Our target was a SET domain protein from a Chitinophagales bacterium, and the chain we worked with may be one domain of something longer. SET domains are best known as lysine methyltransferases.
The target's sequence was: MELLENQLTVKISTLPNAGKGLFTKKAIIKGDKIVEYTGKITTWKEVEHTEGTNPYIFYVNKNHVIDASKDESSIAKYANDARGLTRITGLVNNTEFVEEGTRVFLIATKDIPKGGEIFVGYGKEYWDTVKFNMKIDKDAAAKKAAGTKKKKKKAKK

The site was a strand running from Ile57 to Asn61, flanked by loops at His49 to Tyr56 and Ala79 to Arg87, with Tyr122, Tyr126 and Trp127 at one edge. It was rich in aromatic rings, with acidic spots at Glu51, Asp81 and Glu99. The binder was a 63-residue, three-helix miniprotein. Its first helix did most of the touching: Phe10 sat on the target's Trp44, Ile57 and Tyr59, while Arg7 paired with Glu99. Every structure and every binding outcome here was computed, and none was measured.
The starting binder's sequence was: MKDEIIRFMFRVLRKYRNAPKEYKKAMAELIEEVDESDSEEDQREILKEFLKVVQIIREEAKQ

Modelled complex:
Amino acid sequence: MELLENQLTVKISTLPNAGKGLFTKKAIIKGDKIVEYTGKITTWKEVEHTEGTNPYIFYVNKNHVIDASKDESSIAKYANDARGLTRITGLVNNTEFVEEGTRVFLIATKDIPKGGEIFVGYGKEYWDTVKFNMKIDKDAAAKKAAGTKKKKKKAKK
Amino acid sequence: MKDEIIRFMFRVLRKYRNAPKEYKKAMAELIEEVDESDSEEDQREILKEFLKVVQIIREEAKQ
């Protein structure tokens, strides 16, 4: 593996309450292939996926699942999304996951300075899904955030 | 279509990996429901429920 892995380091993310994050010790140029999302190659049937305790599963298809949860050498799993729970002015996504067959790579979508945190965004497929959700759940922040159906039904039984 | 939805749902689960355990379990169960479904209509309805969990997580994080 001759990607940029040797210049990467894992430490506490600059995003509040995001835990560990992925950082680069040297500048990264837009278009660079940075690191592979590695882990145990397994299948959907074999991997434990029902308890929510393994968020480091990368599902390629039911016959090719990458499980990074116990792979200490897999560092791509630590890349956070800058658009997550907490938004910090000036922090933006600068990479995306790109699938090449059954292999998955972090690719720089813009230059990343020395010492910068690597943030991974989602590609077109994610945005297509969000558009679908927006058609169905307009005003979701107002009504759906209050748990419209669930919170109203579960009010102190 | 099923594979794309499951892949999307896991990307979201990873994004919110620091959310409370209860919500992550609910998300994982909904992914399993997508896998067990036989129709695209059911998969869309399950995805809607999944996104409601995400909205709850986001709302609670603001507090």

That starting design was our first current lead, and each variant was compared with whichever lead stood at the time.

We began with R44L. Arg44, on the binder's third helix, packed against the target's Phe132, at the rim of the site. The variant was predicted to bind about on par with the current lead, so the lead stayed. Leu44 made only a faint contact with Asn133. Our inference was that this rim contact mattered little in either form.

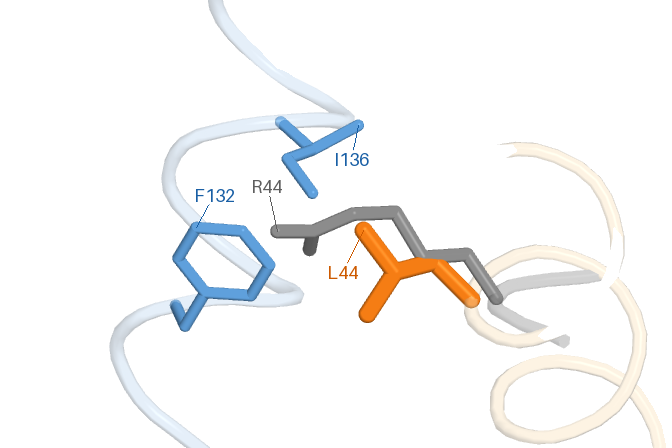
R44L in close-up, with the old side chain in gray, the new one in orange and the target's Phe132 and Ile136 in blue. These views use one predicted model apiece and draw its polar contacts as dashes; the discussion ignores those that don't recur across predictions.

Next came R17L together with R44Y. Arg17, in the binder's first loop, packed on the target's Pro55 and Tyr56 and hydrogen-bonded to Tyr56 and Asn80. The paired substitutions were predicted to be neutral for affinity, and the lead stayed. Leu17 kept Pro55 but lost the hydrogen bonds, while Tyr44 packed on Met134 and the whole pose shifted. Perhaps the new tyrosine contact offset the loss, though the pair could not show that.

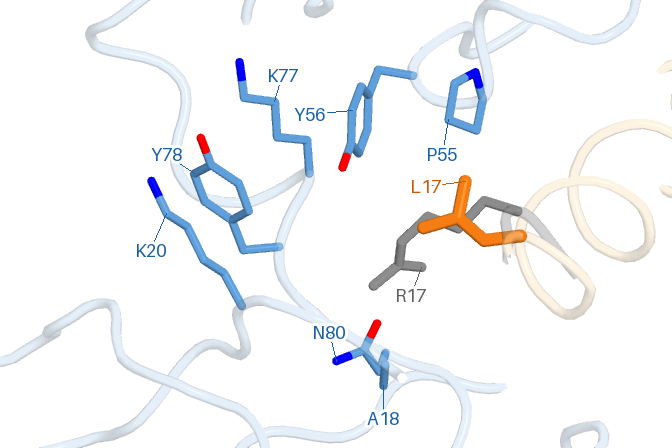
R17L, from the variant that also carried R44Y, beside the target's Pro55, Tyr56 and Asn80.

So we looked at R17L alone, with Arg44 back in place and Arg17 making the contacts just described. For binding to the target, the predicted direction was downward, and the lead stayed. The model gave no trustworthy placement for Leu17, so its contacts could not be read. Plausibly, leucine was too small to make up for arginine's reach and hydrogen bonds.

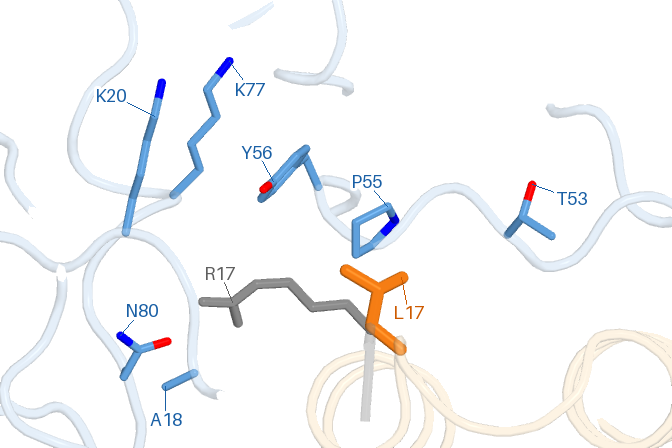
R17L on its own, with the target's Pro55, Tyr56 and Asn80 among the residues drawn.

The next variant paired D35H with I56V. Asp35, on the second helix, hydrogen-bonded to the target's Trp44 and packed on it; Ile56, on the third, had no steady contact. Against the current lead, the pair was predicted to leave a far better binder, and both substitutions were carried forward. His35 packed on and hydrogen-bonded to both Trp44 and Tyr59. An aromatic ring probably suited these aromatic neighbors better than a small acid did. Val56 still touched nothing steadily, but the two changes were never separated.

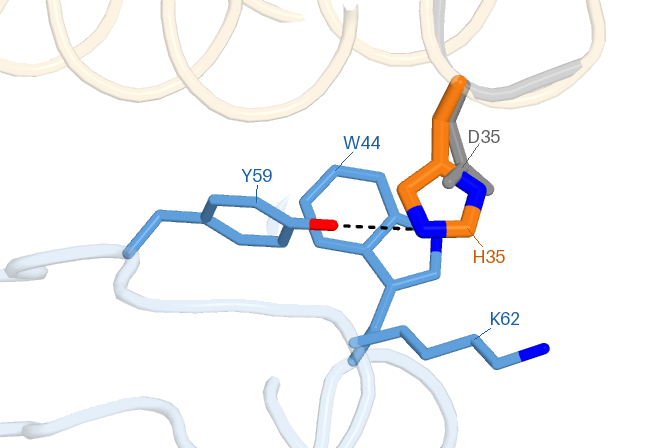
D35H near the target's Trp44, Tyr59 and Lys62, with the old binder laid onto the new pose.

Position 35 came up again with H35F, which replaced that histidine and its contacts to Trp44 and Tyr59. The variant was predicted to bind more tightly than the current lead, and it became the new lead. Phe35 gave up both hydrogen bonds and packed on Trp44 and Lys62. Since this was a single substitution, the gain belonged to it, and the likely reason was that a fully nonpolar ring suited the tryptophan better.

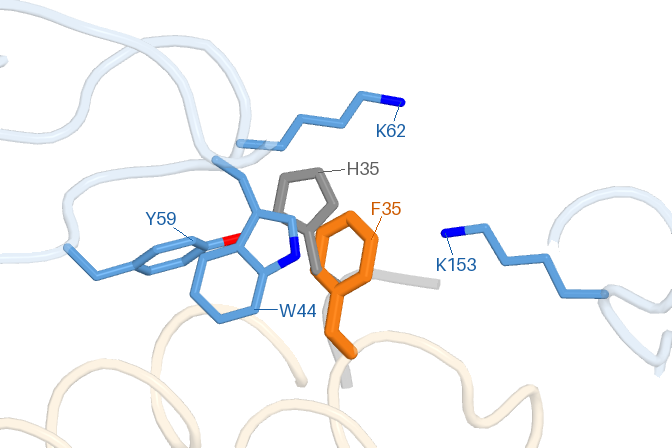
H35F, with the target's Trp44, Tyr59 and Lys62 drawn.

Then we turned to F8L. Phe8, on the first helix, packed on the target's Tyr122 and Tyr126. The substitution was predicted to reduce affinity, and the lead stayed. Leu8 held on to Tyr126 only, the pose shifted, and the binder's Arg7 lost its packing on Val60 and Glu99. Losing the aromatic ring was the likely cost.

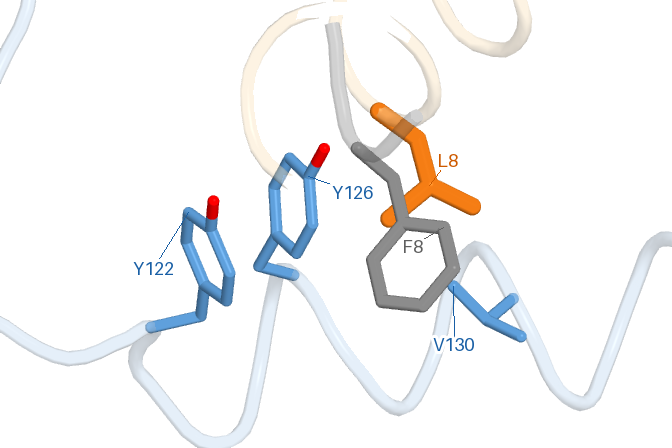
F8L beside the target's Tyr122, Tyr126 and Val130.

R17F returned us to the first loop. In this lead, Arg17 packed on Pro55 and hydrogen-bonded to Asn80. For binding to the target, the predicted direction was upward, and R17F was carried forward. Phe17 packed on Ala18 and Pro55, and after a shift in pose the binder's Phe10 also reached His49. We inferred that a large nonpolar ring could repay the lost hydrogen bond where leucine had not.

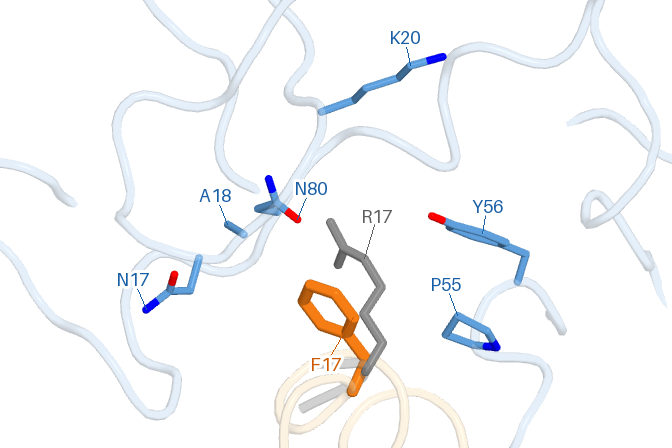
R17F against the target's Ala18, Pro55 and Asn80.

R14W was next. Arg14 packed on the target's Pro55 and Tyr56, and its side chain hydrogen-bonded to Asn80 and to the backbone of Lys77 and Ala79. Against the current lead, R14W was predicted to leave a much poorer binder, and the lead stayed. Trp14 packed on Pro55, Asn80, Asp81 and Val120 but made none of those hydrogen bonds. Bulk, it seemed, did not replace them.

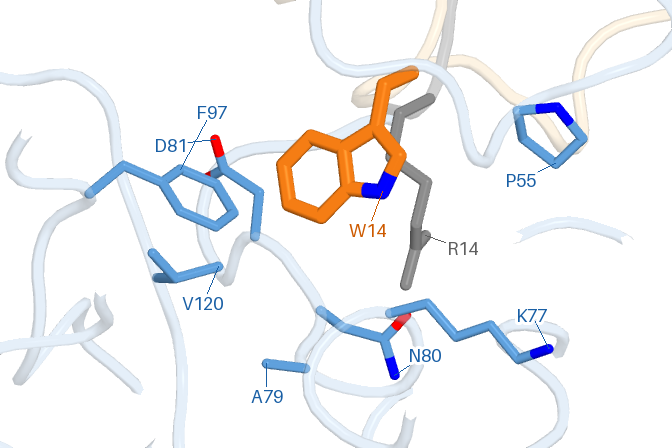
R14W, with the target's Pro55, Lys77, Ala79, Asn80 and Asp81 among the residues drawn.

The following variant joined F10H to E32D. Phe10 packed on the target's Trp44, His49, Ile57 and Tyr59, and Glu32, on the second helix, hydrogen-bonded to His49. The variant was predicted to bind more weakly than the current lead, which stayed. His10 kept only Trp44 and Ile57, while Asp32 hydrogen-bonded to Trp44 instead. The pose shifted, and the binder's Lys25 lost its salt bridge with Glu51. A more polar ring may have fitted this greasy patch poorly, but the pair hid each share.

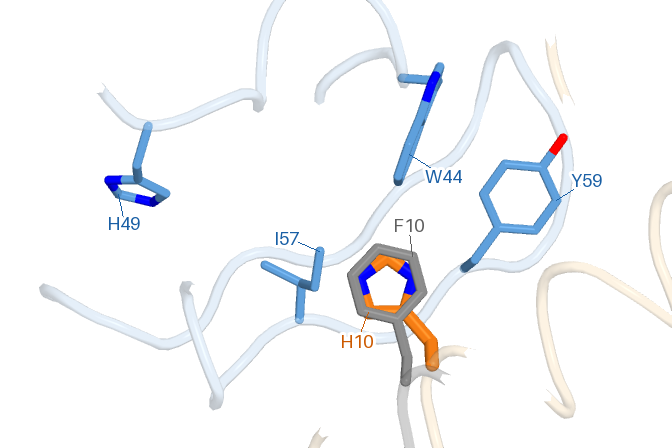
F10H beside the target's Trp44, His49, Ile57 and Tyr59.

F8P came with K48F. Phe8 now packed on Tyr122, and Lys48, on the third helix, packed on the target's Ile136. The paired substitutions were predicted to reduce affinity strongly, and the lead stayed. Pro8 touched Glu125 and Tyr126, while Phe48 only grazed Met134 and Asp137. Proline fits badly within a helix, which was a likely part of the trouble, though K48F could have contributed.

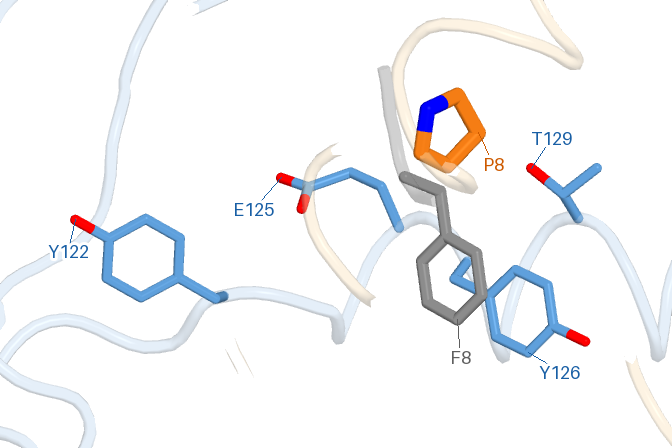
F8P near the target's Tyr122, Glu125 and Tyr126.

We then had A19D with L51H. Ala19, in the first loop, made slight contact with the target's Leu85, and Leu51, on the third helix, had no steady partner. For binding to the target, the predicted direction was steeply downward, and the lead stayed. Neither new side chain could be placed with confidence, so the contacts left this result unexplained.

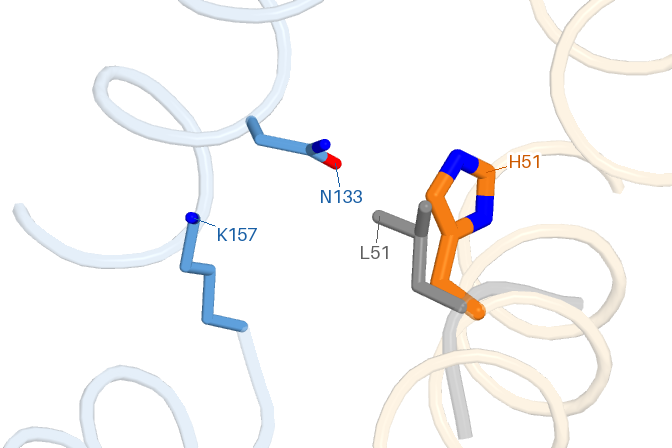
L51H, laid onto the earlier design's pose, with the target's Asn133 and Lys157 drawn.

K15M and K25F arrived together. Lys15, on the first helix, packed on the target's Asp81, Arg83, Gly84 and Tyr122 and hydrogen-bonded to the backbone of Arg83; Lys25, on the second, formed a salt bridge with Glu51. Against the current lead, this pair was predicted to leave a far poorer binder, and the lead stayed. The new side chains had no reliable pose. Still, both substitutions removed a positive charge near an acidic residue, a reasonable suspect for the loss.

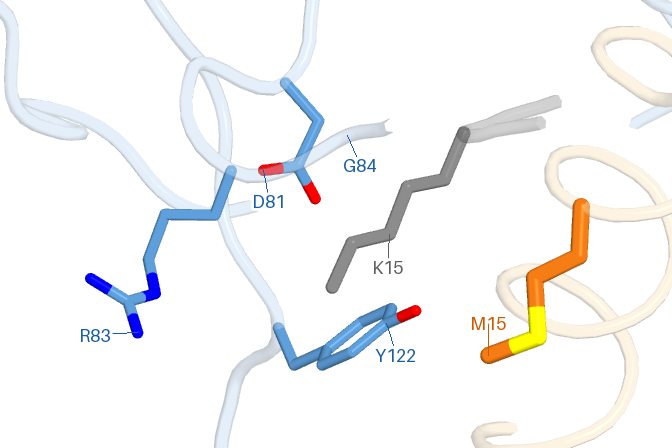
K15M, laid onto the earlier design's pose, near the target's Asp81, Arg83, Gly84 and Tyr122.

N18E was paired with I57V. Asn18, in the first loop, hydrogen-bonded to the backbone of the target's Asn17, and Ile57, on the third helix, packed on Leu85. The variant was predicted to be roughly on par with the current lead, which stayed. Glu18 and Val57 both packed on Leu85. Elsewhere the binder's Lys48 gained a salt bridge with Asp137, while Phe10 lost His49, so gains and losses may simply have balanced.

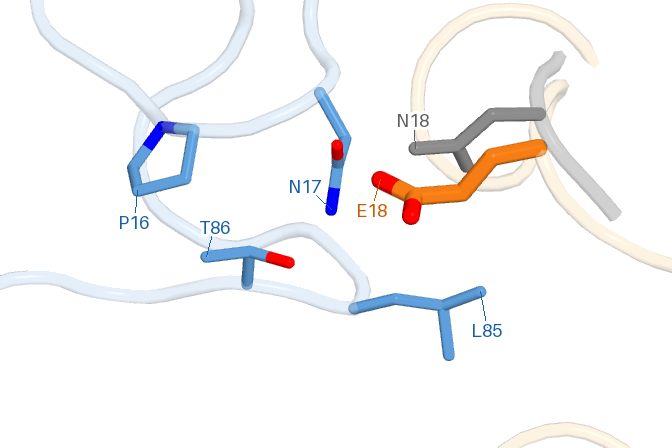
N18E, with the target's Asn17, Leu85 and Thr86 among the residues drawn.

F8L was then tried again, now in the lead that carried Phe17. Phe8 packed on Tyr122. The substitution was once more predicted to reduce affinity, and the lead stayed. Leu8 packed on Tyr126 instead, and the pose shifted, costing Phe10 its contact with His49 and Lys15 its hydrogen bond to the backbone of Arg83. The same explanation served as before: position 8 had lost its ring.

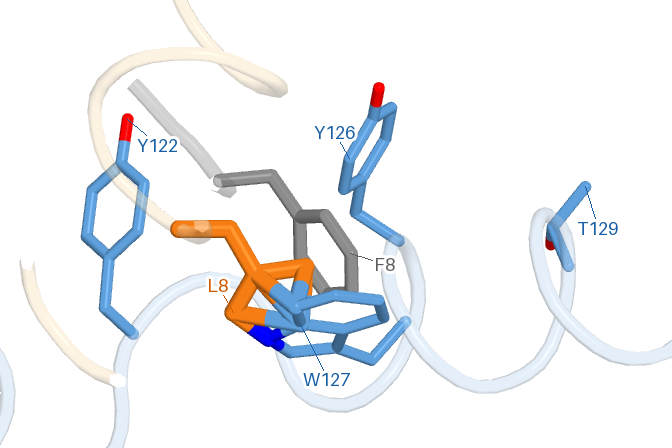
F8L in the later lead, beside the target's Tyr122, Tyr126 and Trp127.

The same position took a different residue in F8Y, joined by Q55L. Phe8 still packed on Tyr122, and Gln55, on the third helix, had no steady contact. For binding to the target, the predicted direction was upward, and both substitutions were carried forward. Tyr8 packed on Tyr126 and Trp127. It kept an aromatic ring among aromatic partners, which could explain the gain. Leu55 touched nothing steadily, yet its share remained unknown.

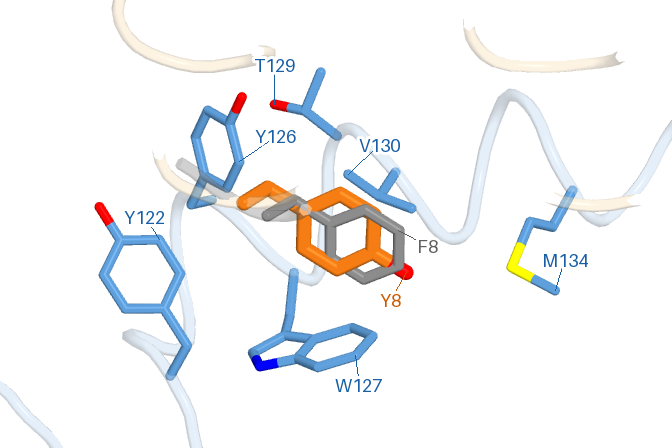
F8Y, with the target's Tyr122, Tyr126, Trp127 and Met134 among the residues drawn.

Y8F and F35H then reversed two earlier substitutions at once. Tyr8 packed on Tyr126 and Trp127, and Phe35 on Trp44 and Lys62. Against the current lead, the pair was predicted to leave a poorer binder, and the lead stayed. Phe8 actually touched more, adding Tyr122 and Gly123, while His35 regained its hydrogen bonds to Trp44 and Tyr59. The histidine was the likelier cost, given the earlier gain from H35F, but this pair alone could not settle it.

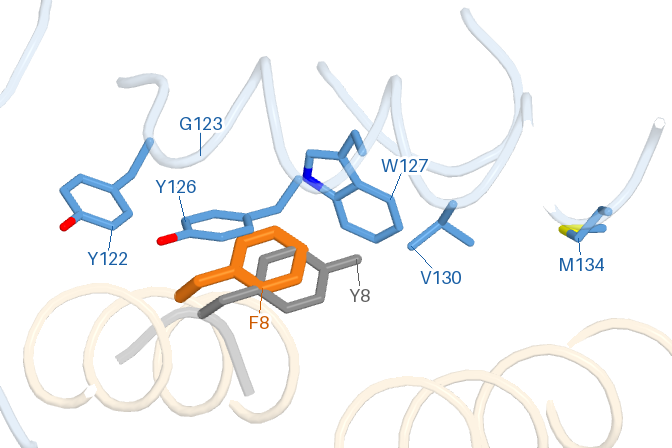
Y8F near the target's Tyr122, Gly123, Tyr126 and Trp127.

E4Q was combined with R7K. Glu4 only brushed the target's Tyr126. Arg7 was far busier: it packed on Phe58, Tyr59, Val60, Glu99 and Tyr122, hydrogen-bonded to the backbone of Tyr59 and Val60, and formed a salt bridge with Glu99. The variant was predicted to bind much more loosely than the current lead, which stayed. Gln4 packed on Tyr126. Lys7 kept the salt bridge but lost Phe58, Tyr122 and one backbone hydrogen bond. Lysine's smaller capacity for hydrogen bonding was a likely factor.

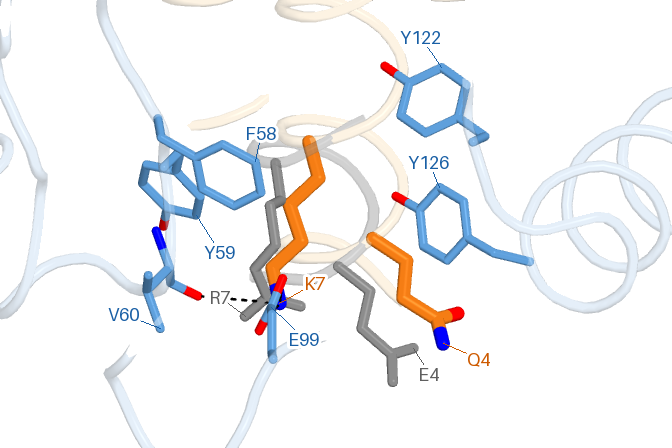
R7K and E4Q, with the target's Tyr59, Val60, Glu99 and Tyr126 among the residues drawn.

Finally, F10Y was paired with Y16Q. Phe10 packed on Trp44, His49, Ile57 and Tyr59, and Tyr16, also on the first helix, packed on the target's Gly84 and Leu85. The paired substitutions were predicted to reduce affinity sharply, and the lead stayed. Neither new side chain had a dependable pose. Both changes added polarity at nonpolar contacts, which may have been the problem.

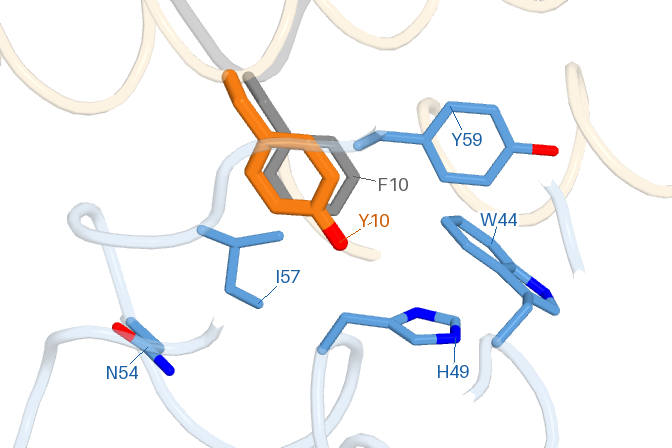
F10Y beside the target's Trp44, His49, Ile57 and Tyr59.

The best design overall was therefore the variant that brought in F8Y and Q55L, on top of I56V, R17F and phenylalanine at position 35. It was predicted to bind far better than the starting design.
The best design's sequence was: MKDEIIRYMFRVLRKYFNAPKEYKKAMAELIEEVFESDSEEDQREILKEFLKVVLVIREEAKQ

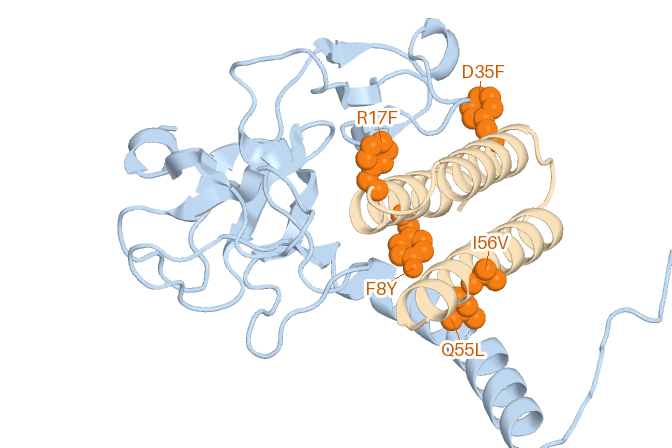
The whole complex, target in pale blue and binder in pale orange, with the side chains that differ from the start shown as orange spheres.

What did this target want, then, as far as the predictions went? They favored a nonpolar aromatic ring at position 35, against Trp44: phenylalanine beat histidine in a clean comparison. Position 17, beside Pro55, also favored phenylalanine, while leucine alone fell short of the original arginine. Position 8 wanted an aromatic ring facing Tyr122, Tyr126 and Trp127. Leucine lost there twice, and tyrosine looked best, though it arrived with Q55L. Phe10 was best left alone on its patch of Trp44, Ile57 and Tyr59, since histidine and tyrosine both came with losses, each alongside a second change.

Among the polar positions, Arg14 was the clearest case for keeping a side chain that could hydrogen-bond to the loop at Lys77 to Asn80. Arg7, set against Glu99 and the strand backbone, appeared to need arginine rather than lysine, and Lys15 and Lys25 appeared to need their positive charge near Asp81 and Glu51; those three were tested only in pairs. The predictions advised against trading such polar anchors for bulk, shrinking the aromatic contacts, or putting proline into the first helix. The rim at position 44 was forgiving, and a designer could have spent effort elsewhere.